User: I have a target and a starting binder, and I want to learn what makes the binder better. The target is the helix-turn-helix domain of DnaA, the bacterial protein that starts DNA replication, from Hyphomicrobiales.
Target sequence: MNRLNEDELYELSFRVCIAVVKESFNHIPVERIISPNHGEFDAYLARQIVLHLLVHEFGLVRTRIGKLIEVRRTALNASIRTIDNRLDDEDFAAQYRLWASRAKDLYLDKLAEAA
The binder is a 76-residue minibinder.
Starting design: SLEEAFEALFDRYAAIPGLPEELREWVRRRREASRRKIAAVEDPAERDRLTELLIEQFLAGMFVPPEGGRSFAYLQ

The two are predicted to dock like this:
Amino acid sequence: MNRLNEDELYELSFRVCIAVVKESFNHIPVERIISPNHGEFDAYLARQIVLHLLVHEFGLVRTRIGKLIEVRRTALNASIRTIDNRLDDEDFAAQYRLWASRAKDLYLDKLAEAA
Amino acid sequence: SLEEAFEALFDRYAAIPGLPEELREWVRRRREASRRKIAAVEDPAERDRLTELLIEQFLAGMFVPPEGGRSFAYLQ
Repeated sequence: MNRLNEDELYELSFRVCIAVVKESFNHIPVERIISPNHGEFDAYLARQIVLHLLVHEFGLVRTRIGKLIEVRRTALNASIRTIDNRLDDEDFAAQYRLWASRAKDLYLDKLAEAA
Repeated sequence: SLEEAFEALFDRYAAIPGLPEELREWVRRRREASRRKIAAVEDPAERDRLTELLIEQFLAGMFVPPEGGRSFAYLQ
């Protein structure tokens, strides 16, 4: 039985997606993915991938993501569009599916631990 | 600046510990080719746009394994 409230489920989803995406950006500290510094294009890409996973793979609501993760709605929408464009590349799309699959598996593992 | 961000990005990737030599050489070649393209553009606005494009192409190329998943970001 899940004992997490909705905000805690959103936060878990965020942490899981960060952990999975960081495996491909293992030289970047988690803090830089959460809050990239100006000009850090690789950290921004990692964050954009995380945000896309939350919306499209986890089905989380954009307005609620914006409030809980402190991302402006316009930046969230731009991030989604950027990743949508990158998904036209077959190699990126293949890697994205690996991130999505691992993130969903890890999320379910973490939920089972919390039960 | 964008050119400073470009150089800092490549410095970080060139310094990754344990990176296979063929990937280190790929990073080196991409860096040099990009520098030549940037240097060939005199208009500052066009240089900035090109520099940003080259950064994005480098990051995309990291996920495109040449013939069998030799990409730096190929994990799992």
How does it sit on the target?

Expert: The model offers no placement of it that can be trusted, so I can say where a residue lies in the binder but not what it touches. The structures and the outcomes alike are computed from models of the two proteins together; nothing here is measured, and whether any design really binds is unknown. Each step tries one or more substitutions on the best design so far, and a change is kept only if the prediction improves.

User: The first step is L to W at position 59, on the binder's helix 3. What happens?

Expert: It comes out behind in the prediction, so L59 stays. Neither version has a dependable pose, so no contact explains the drop. Both side chains are hydrophobic, but tryptophan is much larger, and my inference is that the bulk is poorly accommodated.

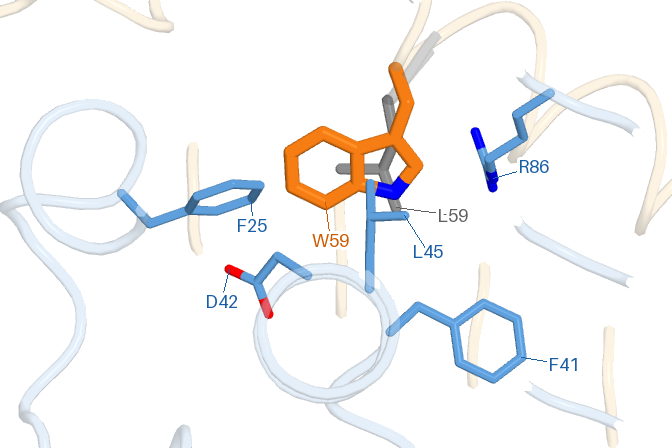
Close-up of L59W, with the old side chain in gray, the new one in orange and target residues F25, F41, D42, L45 and R86 in blue. In every panel, a dashed line is a polar contact in that particular model; a bond that most other predictions lack is treated as absent in the text.

User: Next, I to V at position 16, in a loop of the binder. It is a small trim.

Expert: Predicted affinity is lower, and I16 is kept. The contacts are unreadable before and after. Valine is as greasy as isoleucine but one carbon shorter, so lost hydrophobic surface is a possible reason.

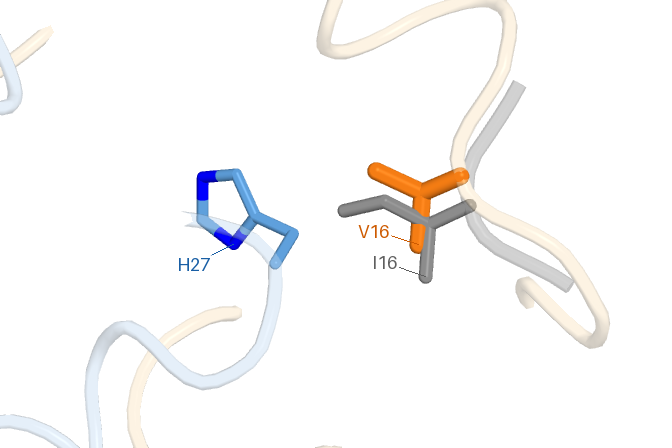
Close-up of I16V, with target residue H27 drawn.

User: Then Y to S at position 13, on helix 1. That removes an aromatic ring.

Expert: The prediction hardly moves, and the best design so far keeps Y13. Serine retains a hydroxyl but loses the ring. With no reliable pose on either side, I can't say whether the ring was doing anything at the target.

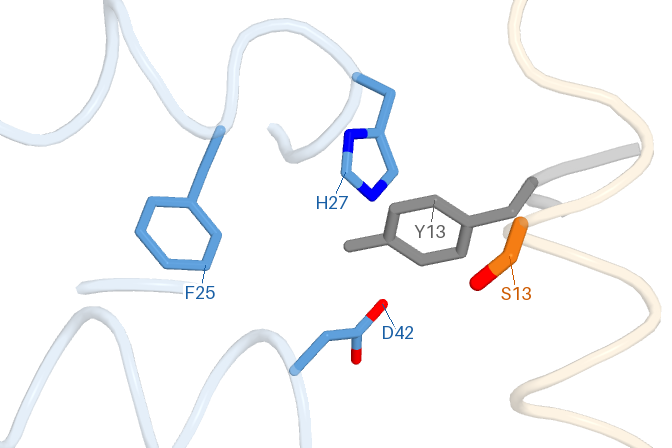
Close-up of Y13S, with target residues F25, H27 and D42 drawn.

User: The following step makes two substitutions together: Y to L at position 13, and L to Q at position 75, in the loop near the binder's end.

Expert: The pair scores below the best design so far, and neither is carried forward. Leucine takes the hydroxyl and the ring from position 13, while glutamine puts a polar group where position 75 had a greasy one. Either could be at fault; the step doesn't separate them, and no trustworthy contacts help.

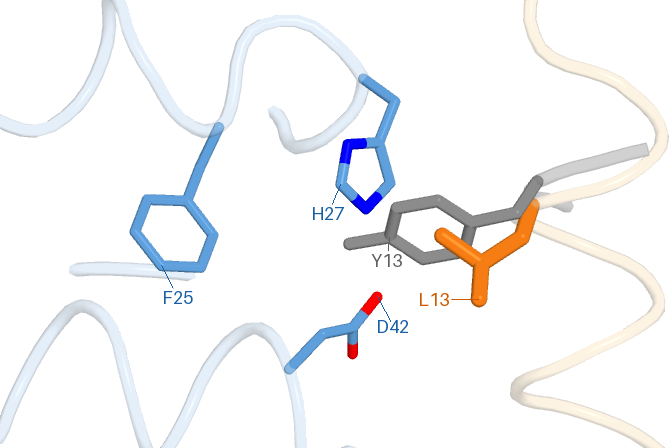
Close-up of Y13L, with target residues F25, H27 and D42 drawn.

User: What about I to L at position 55, on helix 3?

Expert: It is level with the best design so far, which keeps I55. The two side chains have the same atoms in a different branching, so a similar prediction is unsurprising, though no contact can be read for either.

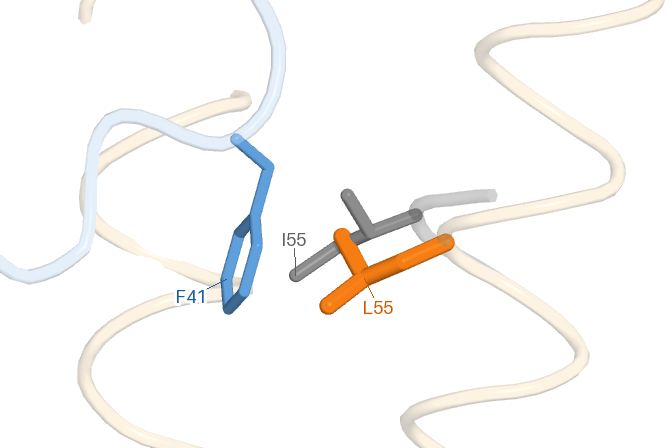
Close-up of I55L, with target residue F41 drawn.

User: Now L to E at position 75, this time alone.

Expert: Predicted affinity is about the same, and L75 stays. A greasy residue becomes a negatively charged one at little cost, which hints that this loop position isn't buried. That is an inference, since the pose is still uncertain. It also isn't the glutamine of the earlier pair, so it doesn't clear that change.

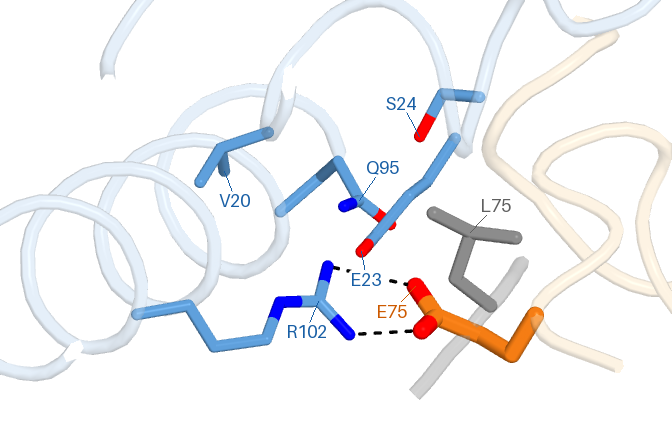
Close-up of L75E, with target residues V20, E23, S24, Q95 and R102 drawn.

User: Next is E to R at position 56, on helix 3, which swaps a negative charge for a positive one.

Expert: This one falls behind in the prediction, so E56 remains. No contact can be named for either residue. The reversed charge is the obvious suspect: a negative side chain may suit its surroundings better than a positive one.

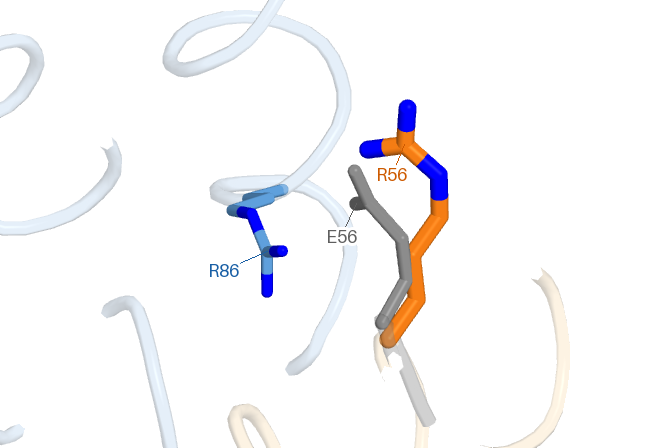
Close-up of E56R, with target residue R86 drawn.

User: Another pair: A to E at position 5, on helix 1, and L to K at position 59, on helix 3.

Expert: Together they score below the best design so far, and both are dropped. Each puts a charge where there was a nonpolar side chain, and that may be unwelcome at one site or both. The pair can't say which, and the pose gives no usable contacts.

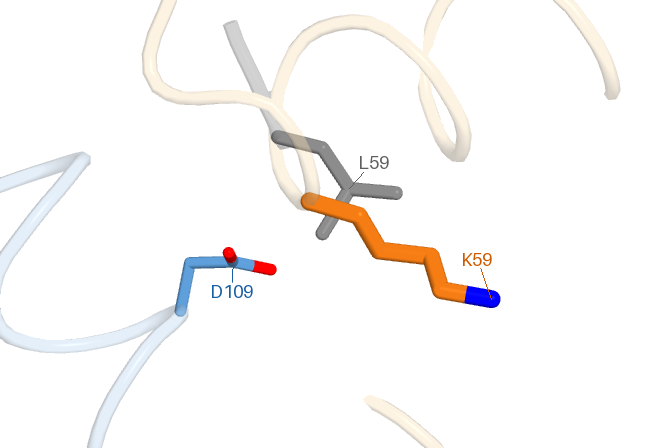
Close-up of L59K, with the old binder laid onto the new pose and target residue D109 drawn.

User: The next step is A to I at position 60, also on helix 3.

Expert: There is no real change in predicted affinity, and A60 stays. Isoleucine adds a good deal of greasy bulk, so the position seems to have room for it, but apparently gains nothing from it. What either residue touches remains unclear.

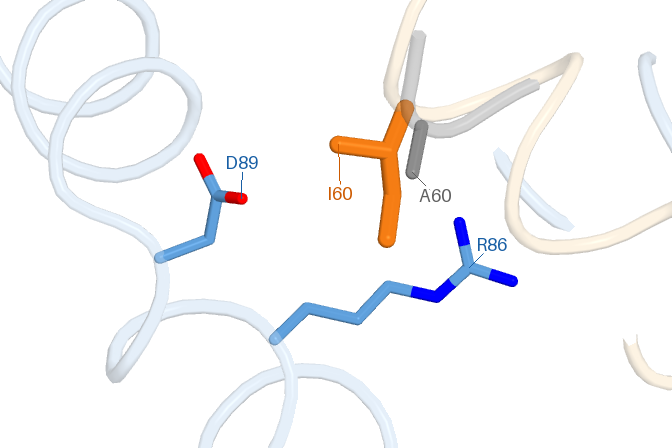
Close-up of A60I, with target residues R86 and D89 drawn.

User: Then two at once: L to G at position 59, and A to D at position 73, in the loop near the binder's end.

Expert: The prediction goes down, so L59 and A73 both stay. Glycine strips position 59 of its side chain and can loosen a helix, while aspartate adds a charge at 73. Either may contribute; the contacts are too uncertain to assign blame.

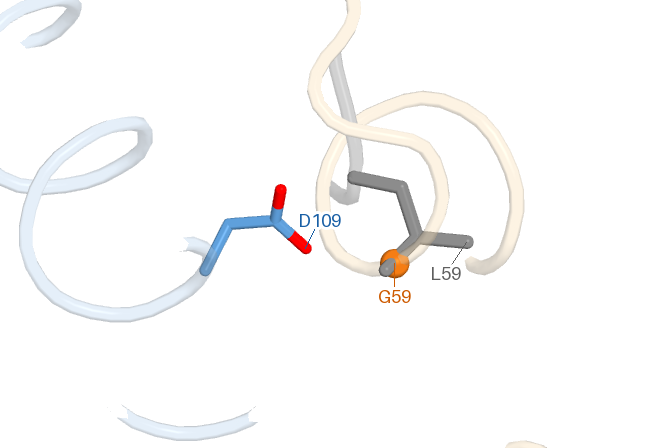
Close-up of L59G, with the old binder laid onto the new pose and target residue D109 drawn.

User: F to M at position 63, near the end of helix 3, is next. Both are hydrophobic.

Expert: Methionine comes out behind in the prediction, and F63 is retained. Methionine is greasy and flexible but has no aromatic ring, so a flat, rigid side chain may be what this position needs. No dependable contact is available to confirm it.

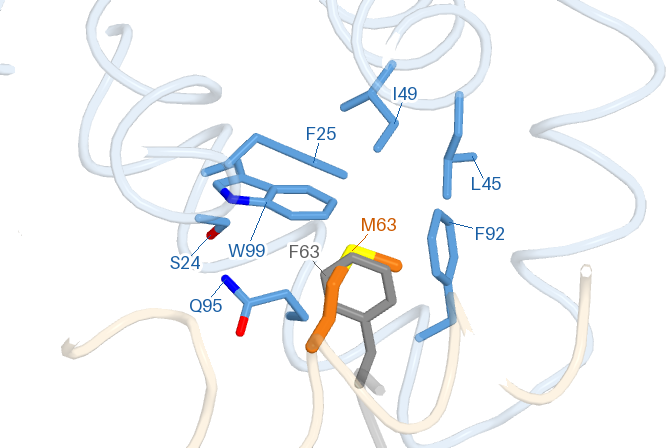
Close-up of F63M, with target residues S24, F25, L45, I49, F92, Q95 and W99 drawn.

User: Now F to L at position 10, on helix 1.

Expert: Predicted affinity is far higher, and L10 is carried forward. The binder now has a pose that can be read, yet L10 itself makes no lasting contact with the target. The gain therefore isn't explained by a new contact there. Leucine is smaller than phenylalanine, and it may simply fit better within the binder itself.

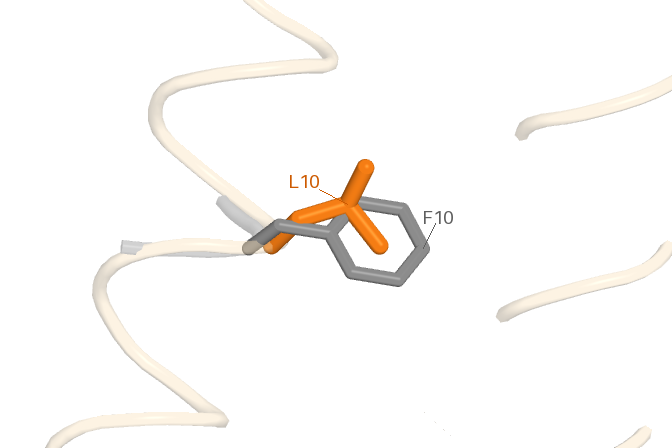
Close-up of F10L, where no target residue is close enough to be drawn.

User: With L10 in place, the next substitution is Y to Q at position 74, in the loop near the end.

Expert: It scores far above the previous best, so Q74 joins L10. Y74 has no lasting contact with the target, and Q74 gains only a faint touch on the target's Q95. That is too little to account for so large a change, and the contacts offer no better reason.

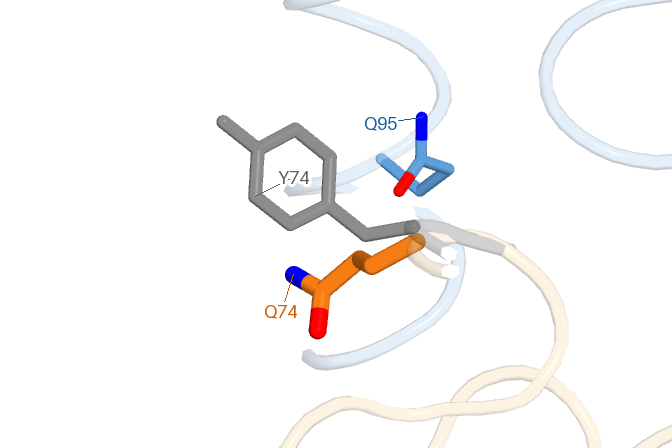
Close-up of Y74Q, with target residue Q95 drawn.

User: Next come E to S at position 56, on helix 3, and P to N at position 65, in the loop just after it.

Expert: The double change ranks lower in the prediction, and neither is kept. E56 forms a salt bridge with the target's R86, which the uncharged S56 cannot make. P65 lightly touches the target's D91, and N65 loses even that. The lost salt bridge is a likely reason, but the pair doesn't isolate it.

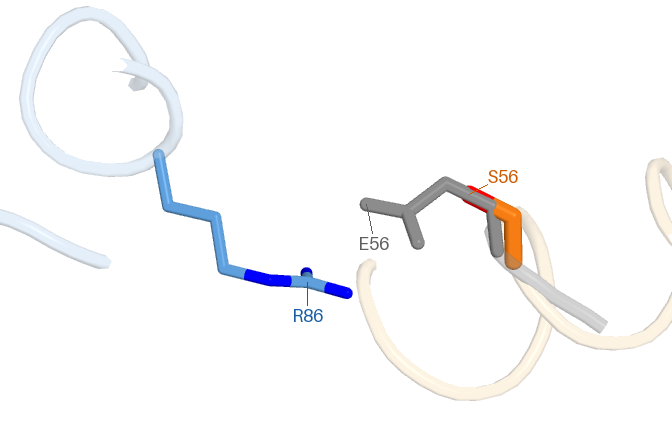
Close-up of E56S, with target residue R86 drawn.

User: A to E at position 5, on helix 1, now gets a step of its own.

Expert: It draws level with the best design so far, and A5 stays. A5 rests against the target's F41. E5 keeps that contact, adds G39 and gains a hydrogen bond to H38. More contacts, then, but no better prediction; perhaps the cost of pulling a charged side chain out of water offsets them.

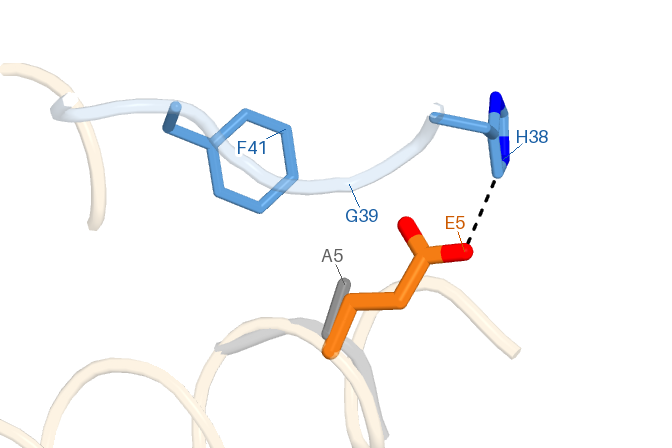
Close-up of A5E, with target residues H38, G39 and F41 drawn.

User: The next step pairs A to Y at position 60 with M to L at position 62, both on helix 3.

Expert: Together they come out ahead in the prediction, so Y60 and L62 are both carried forward. A60 only grazes the target's R86, whereas Y60 lies against R86 and D89. At position 62, the methionine's packing on F25 shrinks to a light touch with leucine, while the neighboring F63 gains contact with F25. The larger surface of Y60 may help, but the two substitutions are not tested apart.

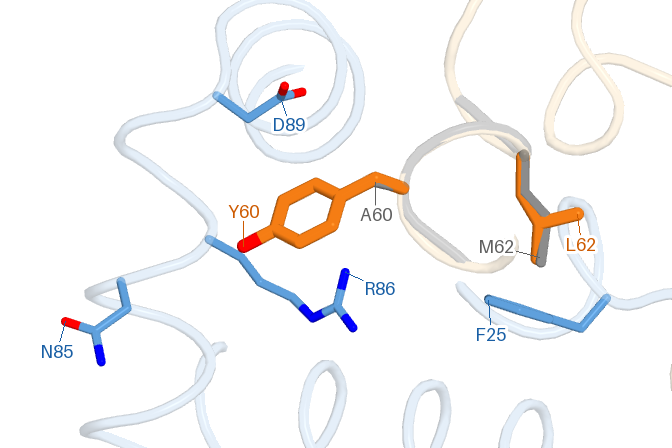
Close-up of A60Y and M62L, with target residues F25, N85, R86 and D89 drawn.

User: Now A to P at position 73, in the loop near the end.

Expert: Predicted affinity is far lower, and A73 stays. The backbone at A73 hydrogen-bonds to the target's S24, and the residue also packs on Q95. P73 still packs on both S24 and Q95, but the hydrogen bond is gone, and F63 loses its contact with F25. Proline restricts the backbone, so the missing bond is a plausible cause.

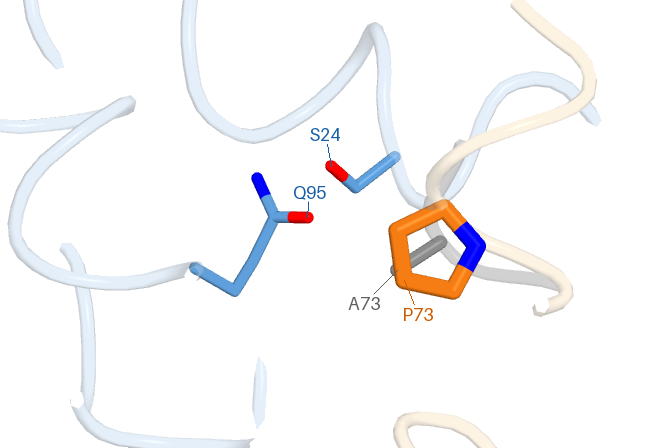
Close-up of A73P, with target residues S24 and Q95 drawn.

User: Next, P to S at position 65, without any partner.

Expert: It falls below the best design so far, and P65 is kept. The light touch on D91 disappears, and F63 again loses F25. Serine is smaller, more polar and less rigid than proline, so a looser loop may be part of the reason.

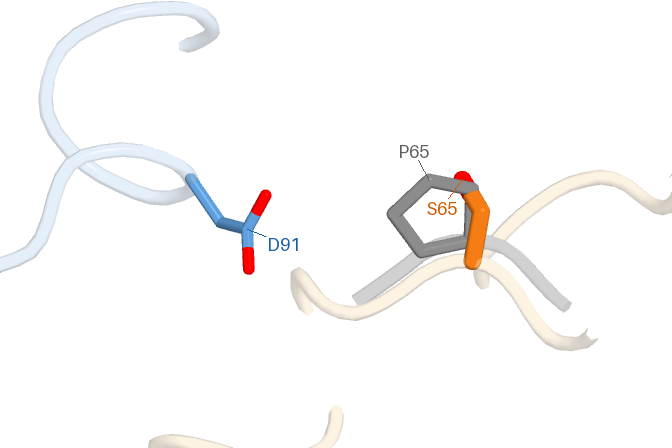
Close-up of P65S, with target residue D91 drawn.

User: And L to W at position 2, at the start of helix 1?

Expert: The two are about even in the prediction, so L2 remains. Leucine and tryptophan both pack on the target's F41. The extra aromatic surface reaches no further target residue, which fits the flat result.

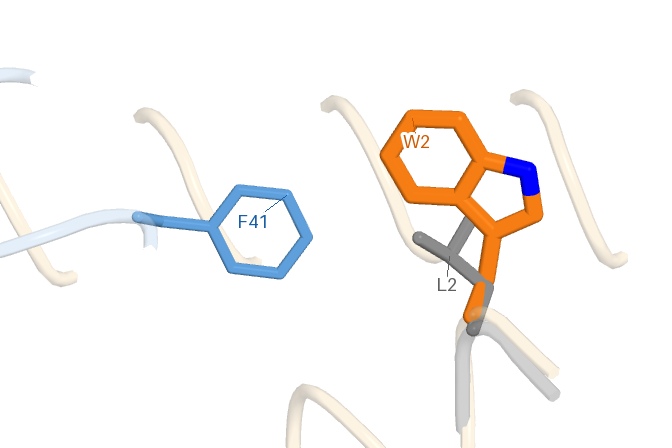
Close-up of L2W, with target residue F41 drawn.

User: Which design ends up best, and how does it sit?

Expert: The best is the starting design with four substitutions: F10L, Y74Q, A60Y and M62L. Its predicted affinity is far higher than the start's, and its modelled pose is a confident one.
Final design: SLEEAFEALLDRYAAIPGLPEELREWVRRRREASRRKIAAVEDPAERDRLTELLIEQFLYGLFVPPEGGRSFAQLQ
Helices 1 and 3 carry most of the interface. L2, A5, L9, I55 and L59 all pack on the target's F41, with L59 also reaching D42 and L45. F63 sits among F25, L45, D91, F92, Q95 and W99.

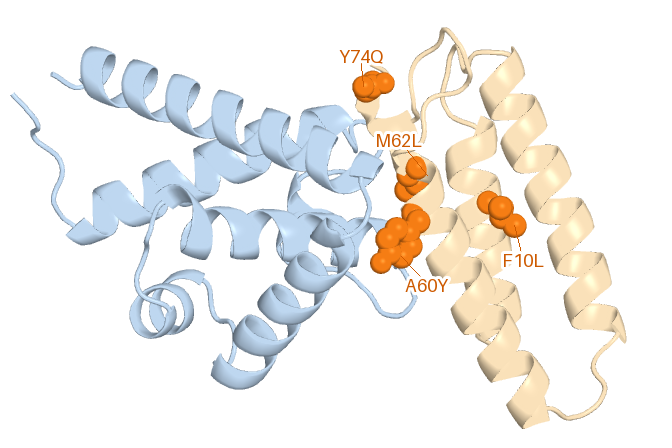
The whole final complex, with the target in pale blue, the binder in pale orange and the side chains that differ from the start as orange spheres.

User: So what does this target want from a binder?

Expert: The predictions favor a greasy core with charged and polar contacts around it. Around F41, they favor modest hydrophobic side chains. Position 59 wants leucine: tryptophan alone does worse, as do lysine and glycine, though each of those came with a partner. Positions 2 and 55 are more forgiving, since L2W and I55L change little. Position 63 favors phenylalanine over methionine, in keeping with its largely hydrophobic, aromatic surroundings.

Around that core, position 56 should stay negative to pair with R86; arginine does worse, and so does serine, though serine was tested only alongside P65N. R12 pairs with D42 in the final model, but no step tests it. Y13 hydrogen-bonds to H27 and D42, yet serine there makes little difference on the starting design, so its value is unsettled. I16 packs on H27, and trimming it to valine costs predicted affinity. A tyrosine at 60 may help by covering R86 and D89, but it was tested only together with M62L, and isoleucine there brings no gain.

In the loops, keep P65, and keep A73 free to make its backbone hydrogen bond to S24; proline at 73 is the costliest change to avoid. Finally, don't judge a substitution by its contacts alone. F10L and Y74Q bring the largest predicted gains while touching the target little or not at all, and E5 adds contacts without any.